# Reading a GrpB surface: what does a minibinder need?

The target is a GrpB domain protein of the UPF0157 family, a predicted nucleotidyltransferase from Bacteroidota.

Target sequence: MLILPYSPEWPSQFLLIGELLTTALGPAHLRIEHIGSTAVPGLAAKPIIDIDIVYAQDASLQAIIEALNSLGYFHNGDQGIPGREVFKRRKPSAGHPVLDQIQHHLYACPEGNPELRRHLLFRDYLRTNEEAREEYAQLKSSIATAAAQDRKQYAKLKEEGAREFVERVLAVAE

Starting minibinder, the first reference: MSRLVEALPLENLTEIVEILLPYLDDVEEAARKVFEEKGEYLRSRGFTIEDIEELVRRLVEIYRRQ

In silico complex, binder last:
């Protein structure tokens, strides 16, 4: 998946998915957050909408799982990040006119979850800090250039470089 | 569930949301802006300005909670 220039469609795509999620889940006791690079105006990114469902500590995760099942998702566990639950579209696709046509990653986290906090701090910092945004865009560009020579090296460089950048941002944003 | 989101092709939905996005602080103005650009299309599909106002209200709640 290639890095694309920022698209003004990304906020609209998030809101369309969010409307469907909110309708199925009910608006009480939760909110829907646009996270990741597509949530940062002006930032080039892979065109995949990253979404955190944030639920109150007294809300039922099982009720969330059941509502998302009704929309064609399945619960894929936390995948090694405690409290950050992953949801994926069922296959074969039901052909949902929005949810199966917009590439997105869907997570659910309880309020106060450390991974949720990292997602929000990173997004919020990049939204208000042009220098950090430009640095991150340059990092991704240099990783893509290196990957033209070696796909395995690309995966390692992306993981290491992105992790280091995120940690620097989080150290400053606190 | 919004009938607009279930009834219209994704391209049209995306354009509608792009039009209203700058006006999320005023539900009626957002809906008016959508109808200025897409009213003929929306009326031909059986939708009213009130349907757009309802959509805007739902999107405002999502947007403001971020």
């Amino acid at each position: 998946m290639l890095i694309l220039p920022y698209s003004p469609e990304w906020p609209s795509q998030f809101l369309l998915i969010g409307e469907l999620l909110t309708t199925a889940l009910g608006p009480a006791h939760l909110r829907i957050e646009h996270i990741g690079s597509t949530a940062v105006p002006g930032l080039a990114a892979k065109p995949i909408i990253d979404i955190d469902i944030v639920y109150a500590q007294d809300a039922s995760l099982q009720a969330i799982i059941e509502a998302l099942n009704s929309l064609g998702y399945f619960h894929n566990g936390d995948q090694g990040i405690p409290g950050r639950e992953v949801f994926k579209r069922r296959k074969p696709s039901a052909g949902h006119p929005v949810l199966d046509q917009i590439q997105h990653h869907l997570y659910a986290c309880p309020e106060g979850n450390p991974e949720l906090r990292r997602h929000l701090l990173f997004r919020d910092y990049l939204r208000t800090n042009e220098e950090a945004r430009e640095e991150y865009a340059q990092l991704k560009s240099s990783i893509a250039t290196a990957a033209a020579q070696d796909r395995k090296q690309y995966a390692k460089l992306k993981e290491e470089g992105a992790r280091e950048f995120v940690e620097r941002v989080l150290a400053v944003a606190e | 569930m919004s009938r607009l989101v279930e009834a219209l092709p994704l391209e049209n939905l995306t354009e509608i949301v792009e039009i209203l996005l700058p006006y999320l602080d005023d539900v009626e103005e957002a809906a008016r802006k959508v109808f200025e650009e897409k009213g003929e299309y929306l009326r031909s599909r059986g939708f009213t300005i009130e349907d757009i106002e309802e959509l805007v209200r739902r999107l405002v709640e999502i947007y403001r909670r971020q």

Every structure and every outcome below is a computer prediction; no binding has been measured.

## 1. Val17Ile with Arg58Lys

Val17, on the binder's second helix, rests against the target's Ser12, Leu15 and Leu16. Arg58, on helix 4, forms a salt bridge with the target's Glu19 and a hydrogen bond to its Thr23. What happens when Val17 gains one carbon and Arg58 becomes lysine, keeping its positive charge?

Prediction: this variant is predicted to destabilize the complex strongly, so the reference stays. Ile17 touches the same three residues, and Lys58 keeps the salt bridge but not the bond to Thr23. That lost bond may contribute, though the pair cannot show which replacement matters more.

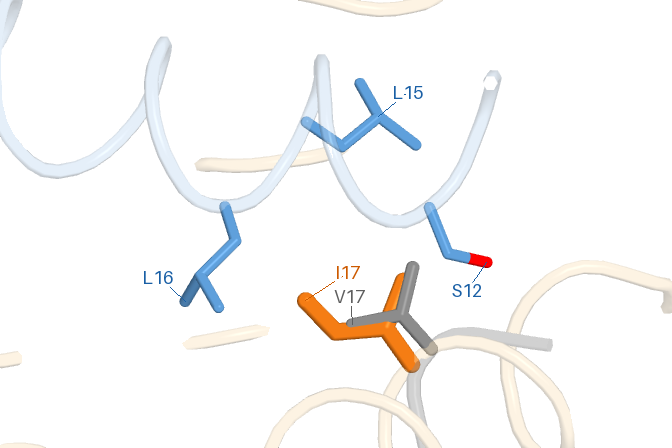
Val17Ile beside the target's Ser12, Leu15 and Leu16, with the old side chain gray, the new one orange and the target's residues blue. Each close-up shows one of several predicted models, with close polar atoms joined by dashes; the discussion ignores those that don't recur across predictions.

## 2. Leu10Val with Ile62Ser

Leu10, on helix 2, covers the target's Gln101 and Ile102. Ile62, on helix 4, reaches the target's Phe14, Leu15, Gly18 and Glu19. Valine is a shorter nonpolar side chain; serine is small and polar. How does the interface respond to both?

Prediction: the effect is negative and large, and the reference is unchanged. Val10 keeps its neighbors and adds the target's Val98, whereas Ser62 touches only Glu19. The likely reason is lost nonpolar contact at position 62, although the two replacements are not separated here.

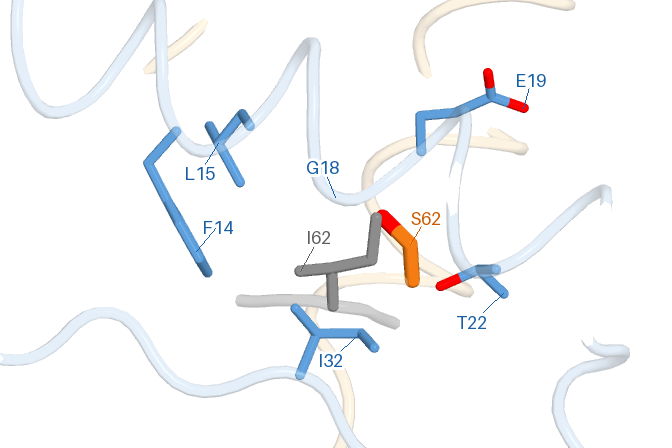
Ile62Ser near the target's Phe14, Leu15, Gly18 and Glu19.

## 3. Met1Leu with Leu13Lys

Met1, in the loop at the binder's start, lies against the target's Leu20 and Thr23. Leu13, on helix 2, meets the target's Leu16. Can this region take a leucine at position 1 and a long, charged lysine at position 13?

Prediction: the variant is predicted to bind much more weakly and is set aside. Leu1 now meets Glu19 instead of its former partners, while Lys13 lies against Leu16 and Val98. A charge placed among nonpolar side chains is a plausible cause, but the change at Met1 may also count.

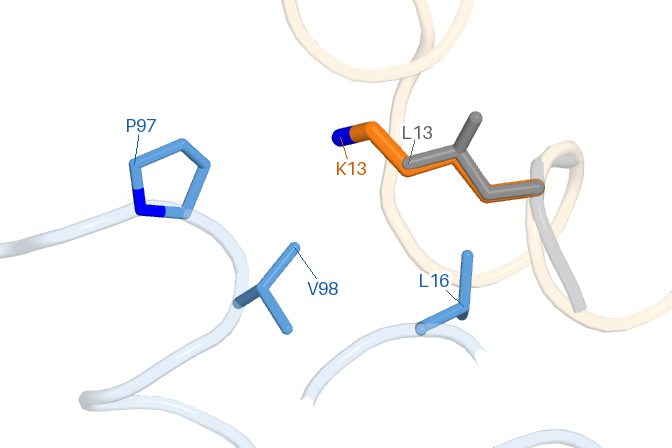
Leu13Lys near the target's Leu16, Pro97 and Val98.

## 4. Val17Ile alone

Val17 returns, this time without any change at Arg58. In the reference it touches the target's Ser12, Leu15 and Leu16. What does the single added carbon do by itself?

Prediction: it is expected to hurt binding badly, so valine remains in the reference. This replacement is therefore enough for a large predicted loss without Arg58Lys. Ile17 keeps all three contacts, and the only one lost is between the binder's Leu59 and the target's Glu19. The contacts do not fully explain the size of the effect; perhaps there is little room for extra bulk.

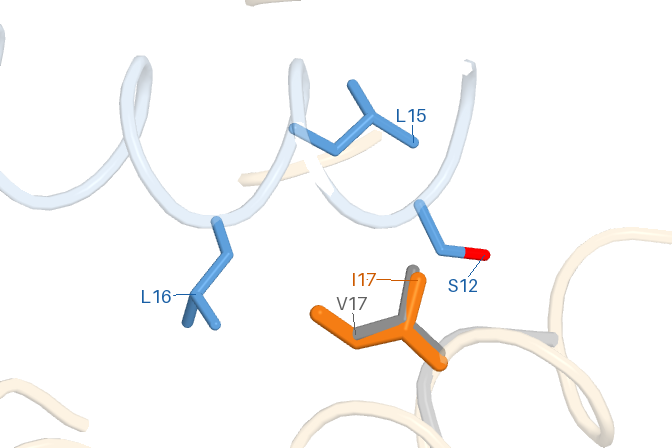
Val17Ile beside the target's Ser12, Leu15 and Leu16.

## 5. Leu13Phe with Gln66Arg

Leu13 touches the target's Leu16. Gln66, in the loop at the binder's far end, lies against the target's Phe14 and Glu33, and its side chain hydrogen-bonds to the backbone of His34. Would a larger aromatic ring at 13 and a positive charge at 66 suit these places?

Prediction: together they are predicted to impair binding severely, and neither is kept. The modelled placement is too uncertain for new contacts to be read, so the cause stays open and the blame cannot be divided.

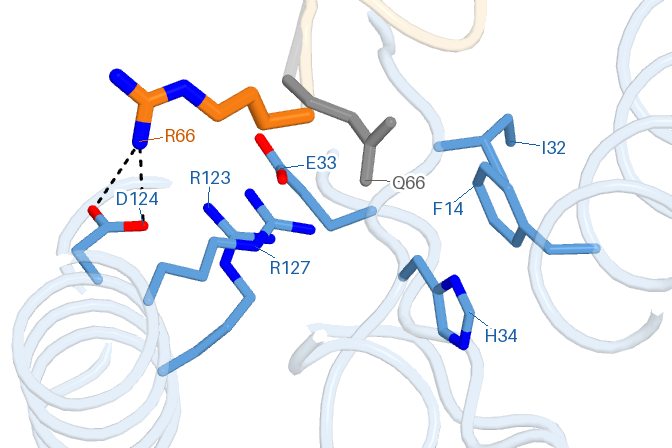
Gln66Arg near the target's Phe14, Glu33 and His34.

## 6. Leu21Ile with Ile62Lys

Leu21, near the end of helix 2, only grazes the target's Pro11, Ser12 and Leu15. Ile62 sits against Phe14, Leu15, Gly18 and Glu19. One replacement reshapes a nonpolar side chain; the other brings in a positive charge. What is the combined effect?

Prediction: the complex is predicted to be strongly destabilized, and the reference carries on unaltered. No reliable interface is modelled, so there are no contacts to compare. Charge in the mostly nonpolar surroundings of position 62 is a reasonable suspect, not an isolated cause.

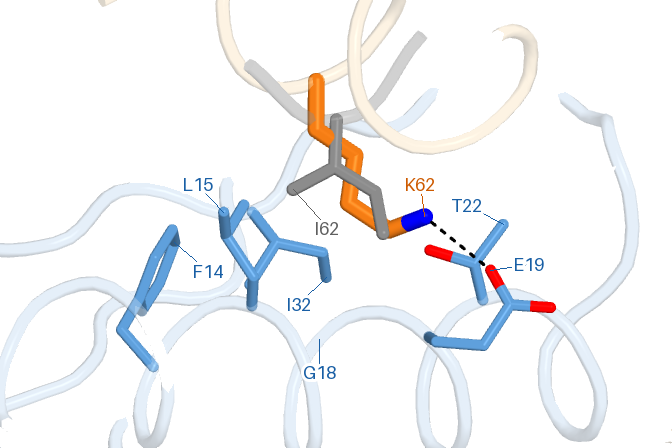
Ile62Lys near the target's Phe14, Leu15, Gly18 and Glu19.

## 7. Ile62Lys with Gln66Arg

Lysine is placed at 62 again, now alongside arginine at 66. The reference residues are Ile62, against Phe14, Leu15, Gly18 and Glu19, and Gln66, which touches Phe14 and Glu33 and bonds to the backbone of His34. Do two positive charges at this end of the binder suit the target?

Prediction: the predicted effect is negative, again by a wide margin, and both residues revert. The model gives no dependable position for either new side chain. Burying lysine's charge may be costly, but arginine's share is unknown.

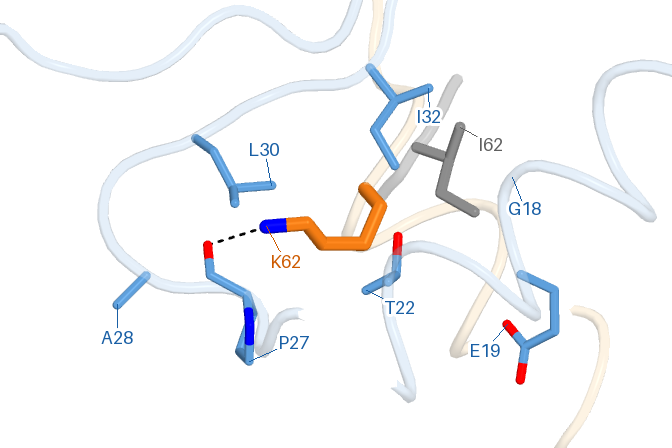
Ile62Lys near the target's Gly18, Glu19 and Ile32.

## 8. Leu55Lys

Leu55, on helix 4, makes only slight contact with the target's Glu19. Lysine carries a charge opposite to that of glutamate. Is a new attraction worth the loss of a leucine?

Prediction: this variant is predicted to bind more weakly, and leucine stays. Lys55 does form a salt bridge with Glu19, yet elsewhere the binder's Val5 loses Leu20 and turns to Val98. The new charge pair evidently does not make up for the rest; Glu19 already has a partner in Arg58, which may limit the gain.

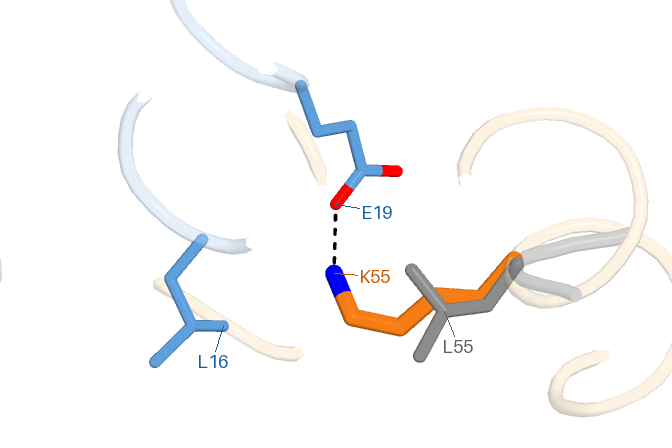
Leu55Lys near the target's Leu16 and Glu19.

## 9. Leu13Phe with Glu18Ala

Leu13 meets the target's Leu16. Glu18, also on helix 2, lies close to the target's Glu9, a residue of like charge, while its backbone hydrogen-bonds to Ser12. Alanine removes the charge at 18, and phenylalanine enlarges 13. Which way does the balance tip?

Prediction: the pair is predicted to destabilize the complex strongly, so the reference is retained. With no trustworthy placement of the interface, the contacts offer no explanation. In particular, the result does not show that removing the charge at 18 is harmful.

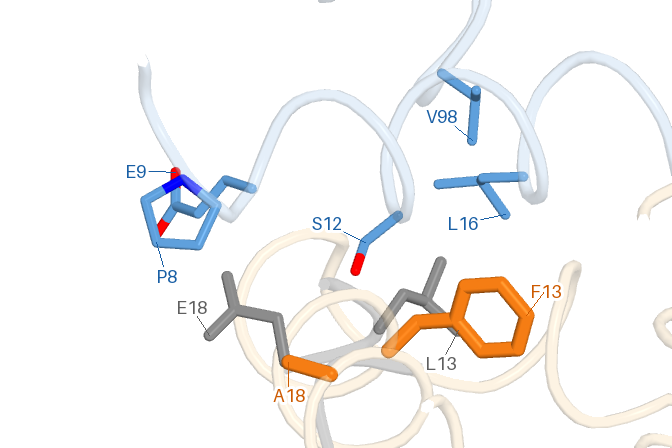
Leu13Phe and Glu18Ala near the target's Glu9, Ser12 and Leu16.

## 10. Ser2Tyr with Ile62Leu

Ser2, in the opening loop, just reaches the target's Glu19. Ile62 fills its place against Phe14, Leu15, Gly18 and Glu19. Tyrosine is large and aromatic, while leucine is as nonpolar as isoleucine but branches differently. Does the interface accept them?

Prediction: binding is predicted to be impaired, and neither replacement goes forward. Tyr2 finds no lasting contact. Leu62 keeps Phe14, Leu15 and Gly18, and swaps Glu19 for Ile32. The side chain's shape at 62 may matter as well as its nonpolar character, but Tyr2 could equally be responsible.

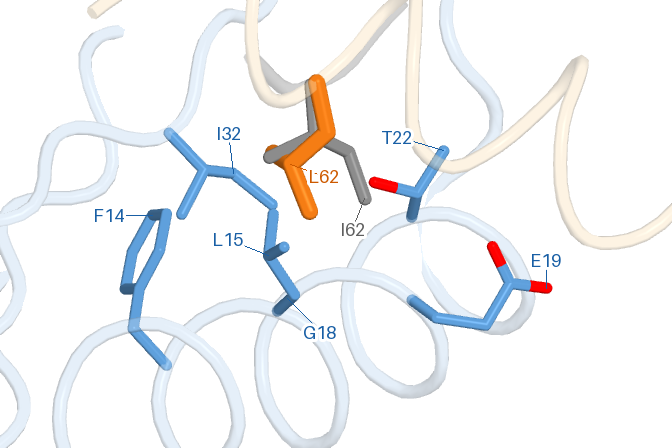
Ile62Leu near the target's Phe14, Leu15, Gly18, Glu19 and Ile32.

## 11. Glu6Ala with Leu21Ile

Glu6, on helix 1, has no lasting contact with the target. Leu21 lightly touches Pro11, Ser12 and Leu15. What follows when the first loses its charge and the second changes its branching?

Prediction: the variant is predicted to bind more tightly and becomes the new reference, carrying Ala6 and Ile21. Ile21 rests more firmly on the same three residues, while Ala6 remains away from the target. The better nonpolar contact at 21 is a likely contributor, though a part for Ala6 cannot be excluded.

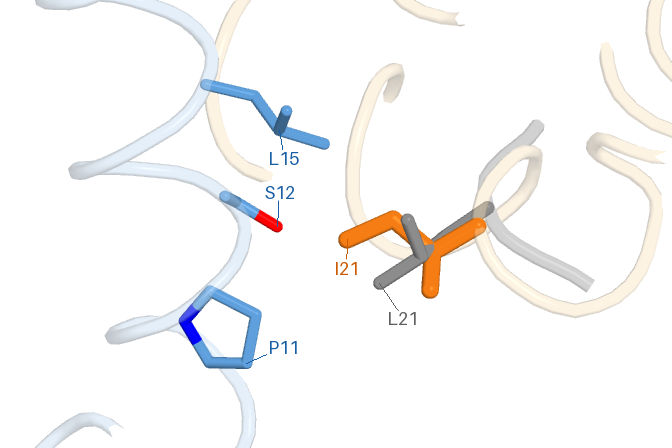
Leu21Ile beside the target's Pro11, Ser12 and Leu15.

## 12. Val17Tyr with Leu59Trp

Val17 touches Ser12, Leu15 and Leu16; Leu59, on helix 4, covers Leu15 and Glu19. Both now become large aromatic residues. Is there space for them?

Prediction: the two are expected to hurt binding greatly, and the reference keeps valine and leucine. The interface is no longer modelled with confidence. Excess size is the simplest guess, but the replacements are not tested apart.

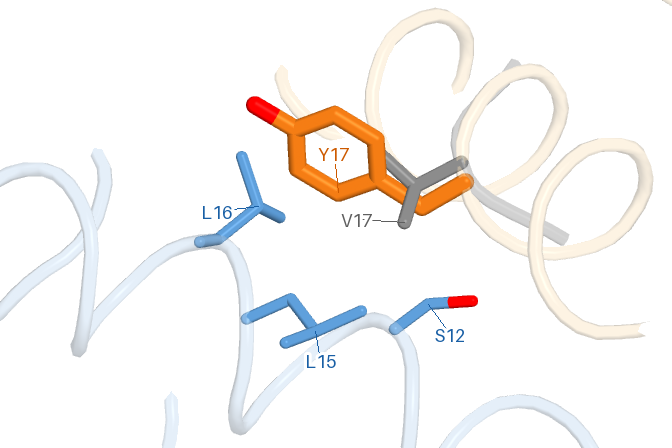
Val17Tyr near the target's Ser12, Leu15 and Leu16.

## 13. Glu18Thr

In the current reference, Glu18 lies against the target's Pro8 and Glu9, with its negative charge near that of Glu9. Its backbone bonds to Ser12. How does a smaller, uncharged side chain that can still hydrogen-bond compare?

Prediction: this single replacement is predicted to stabilize the complex, and Thr18 joins the reference. The backbone bond to Ser12 remains, and the threonine side chain adds another to the same residue. Relief from the like charge of Glu9 probably helps too.

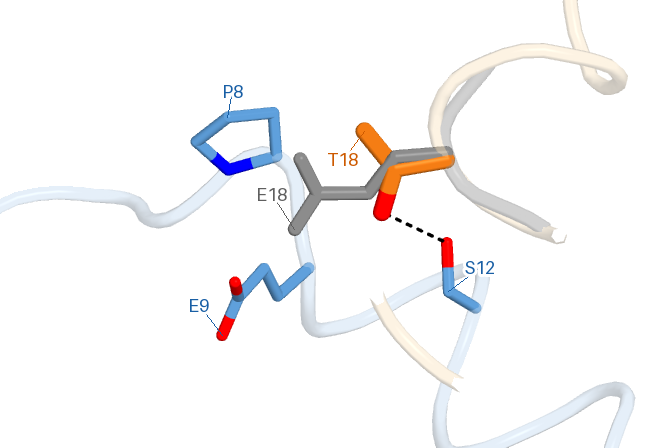
Glu18Thr near the target's Pro8, Glu9 and Ser12.

## 14. Val5Thr with Leu13Ala

Val5, on helix 1, touches the target's Leu20, and Leu13 touches Leu16. Threonine is close to valine in size but more polar; alanine is much smaller than leucine. Can the interface spare this nonpolar surface?

Prediction: the predicted effect is negative, and the reference stands. Thr5 shifts to Val98, and Ala13 scarcely reaches Leu16. Reduced nonpolar contact is a fair explanation for the pair, without assigning a share to either.

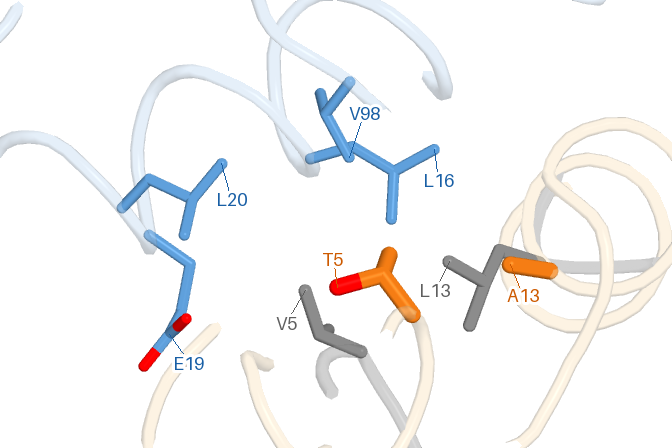
Val5Thr and Leu13Ala near the target's Leu16, Leu20 and Val98.

## 15. Leu10Phe

Leu10 lies against Gln101 and Ile102 in two target loops. Phenylalanine is also nonpolar, but larger and aromatic. Does the wider side chain gain anything?

Prediction: it is predicted to impair binding, so leucine is kept. Phe10 holds both contacts and adds Val98, while the binder's Leu59 loses Glu19. More contact at position 10 does not bring a better outcome, and the contacts leave the reason unclear.

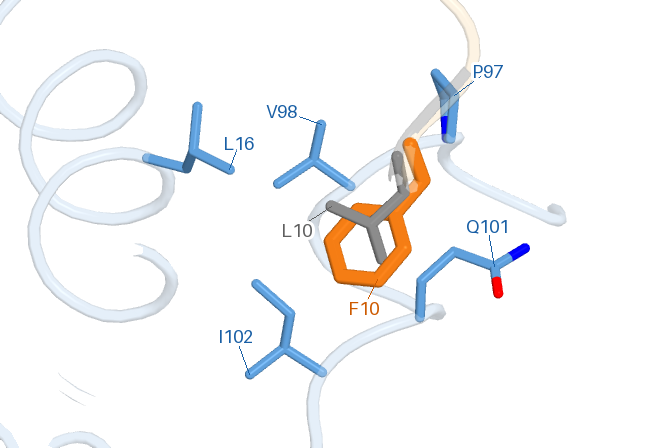
Leu10Phe near the target's Val98, Gln101 and Ile102.

## 16. Val5Trp

Val5 touches the target's Leu20. Here it alone becomes tryptophan, the largest aromatic side chain. Does it find a hold?

Prediction: the variant is predicted to bind more weakly, and valine stays. Trp5 settles on no target residue, and the backbone bond from the binder's Ser2 to Glu19 disappears. The ring is probably too large for this spot.

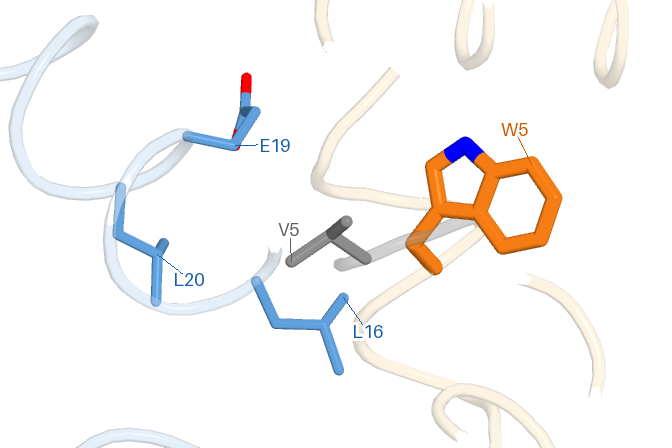
Val5Trp near the target's Leu16, Glu19 and Leu20.

## What this target wants from a binder

The best design overall carries Glu6Ala, Glu18Thr and Leu21Ile, and is predicted to bind far more tightly than the start.

Final design: MSRLVAALPLENLTEIVTILIPYLDDVEEAARKVFEEKGEYLRSRGFTIEDIEELVRRLVEIYRRQ

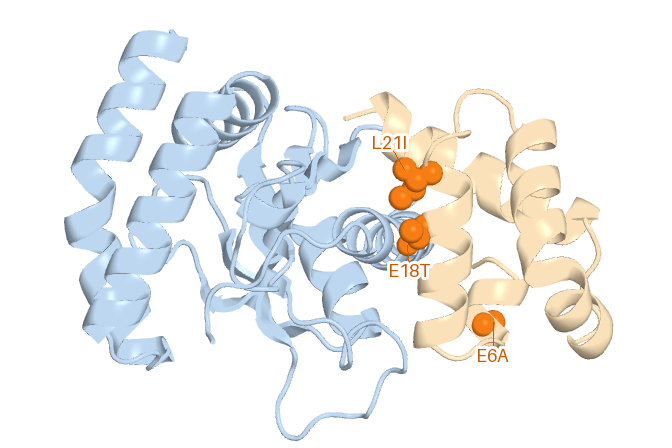
The whole final complex, with the target pale blue, the binder pale orange and the side chains that differ from the start shown as orange spheres.

The predictions favor a nonpolar core on helices 2 and 4 of the binder. Val17 faces Ser12, Leu15 and Leu16, and should stay valine: isoleucine alone is predicted to be costly. Ile62 covers Phe14, Leu15, Gly18 and Glu19; serine, lysine and leucine there all appear in weaker variants, though always with a partner replacement. Leu13, against Leu16, shows the same pattern with lysine, phenylalanine and alanine.

Around this core, medium-sized nonpolar side chains are favored. Leu10 outperforms phenylalanine and Val5 outperforms tryptophan, each in a single replacement. Ile21 suits Pro11, Ser12 and Leu15, with the caution that it arrives together with Ala6.

Polar groups are favored where they have a clear partner. Thr18 bonds to Ser12 and avoids a negative charge beside Glu9. Arg58 pairs with Glu19, while the side chains of Arg65 and Gln66 bond to the target's backbone. An extra charge is no sure gain: Lys55 reaches Glu19 and is still predicted to weaken binding.

The things to avoid, then, are added bulk at 5, 10 and 17, a negative charge at 18 and, more tentatively, charge at 13 or 62.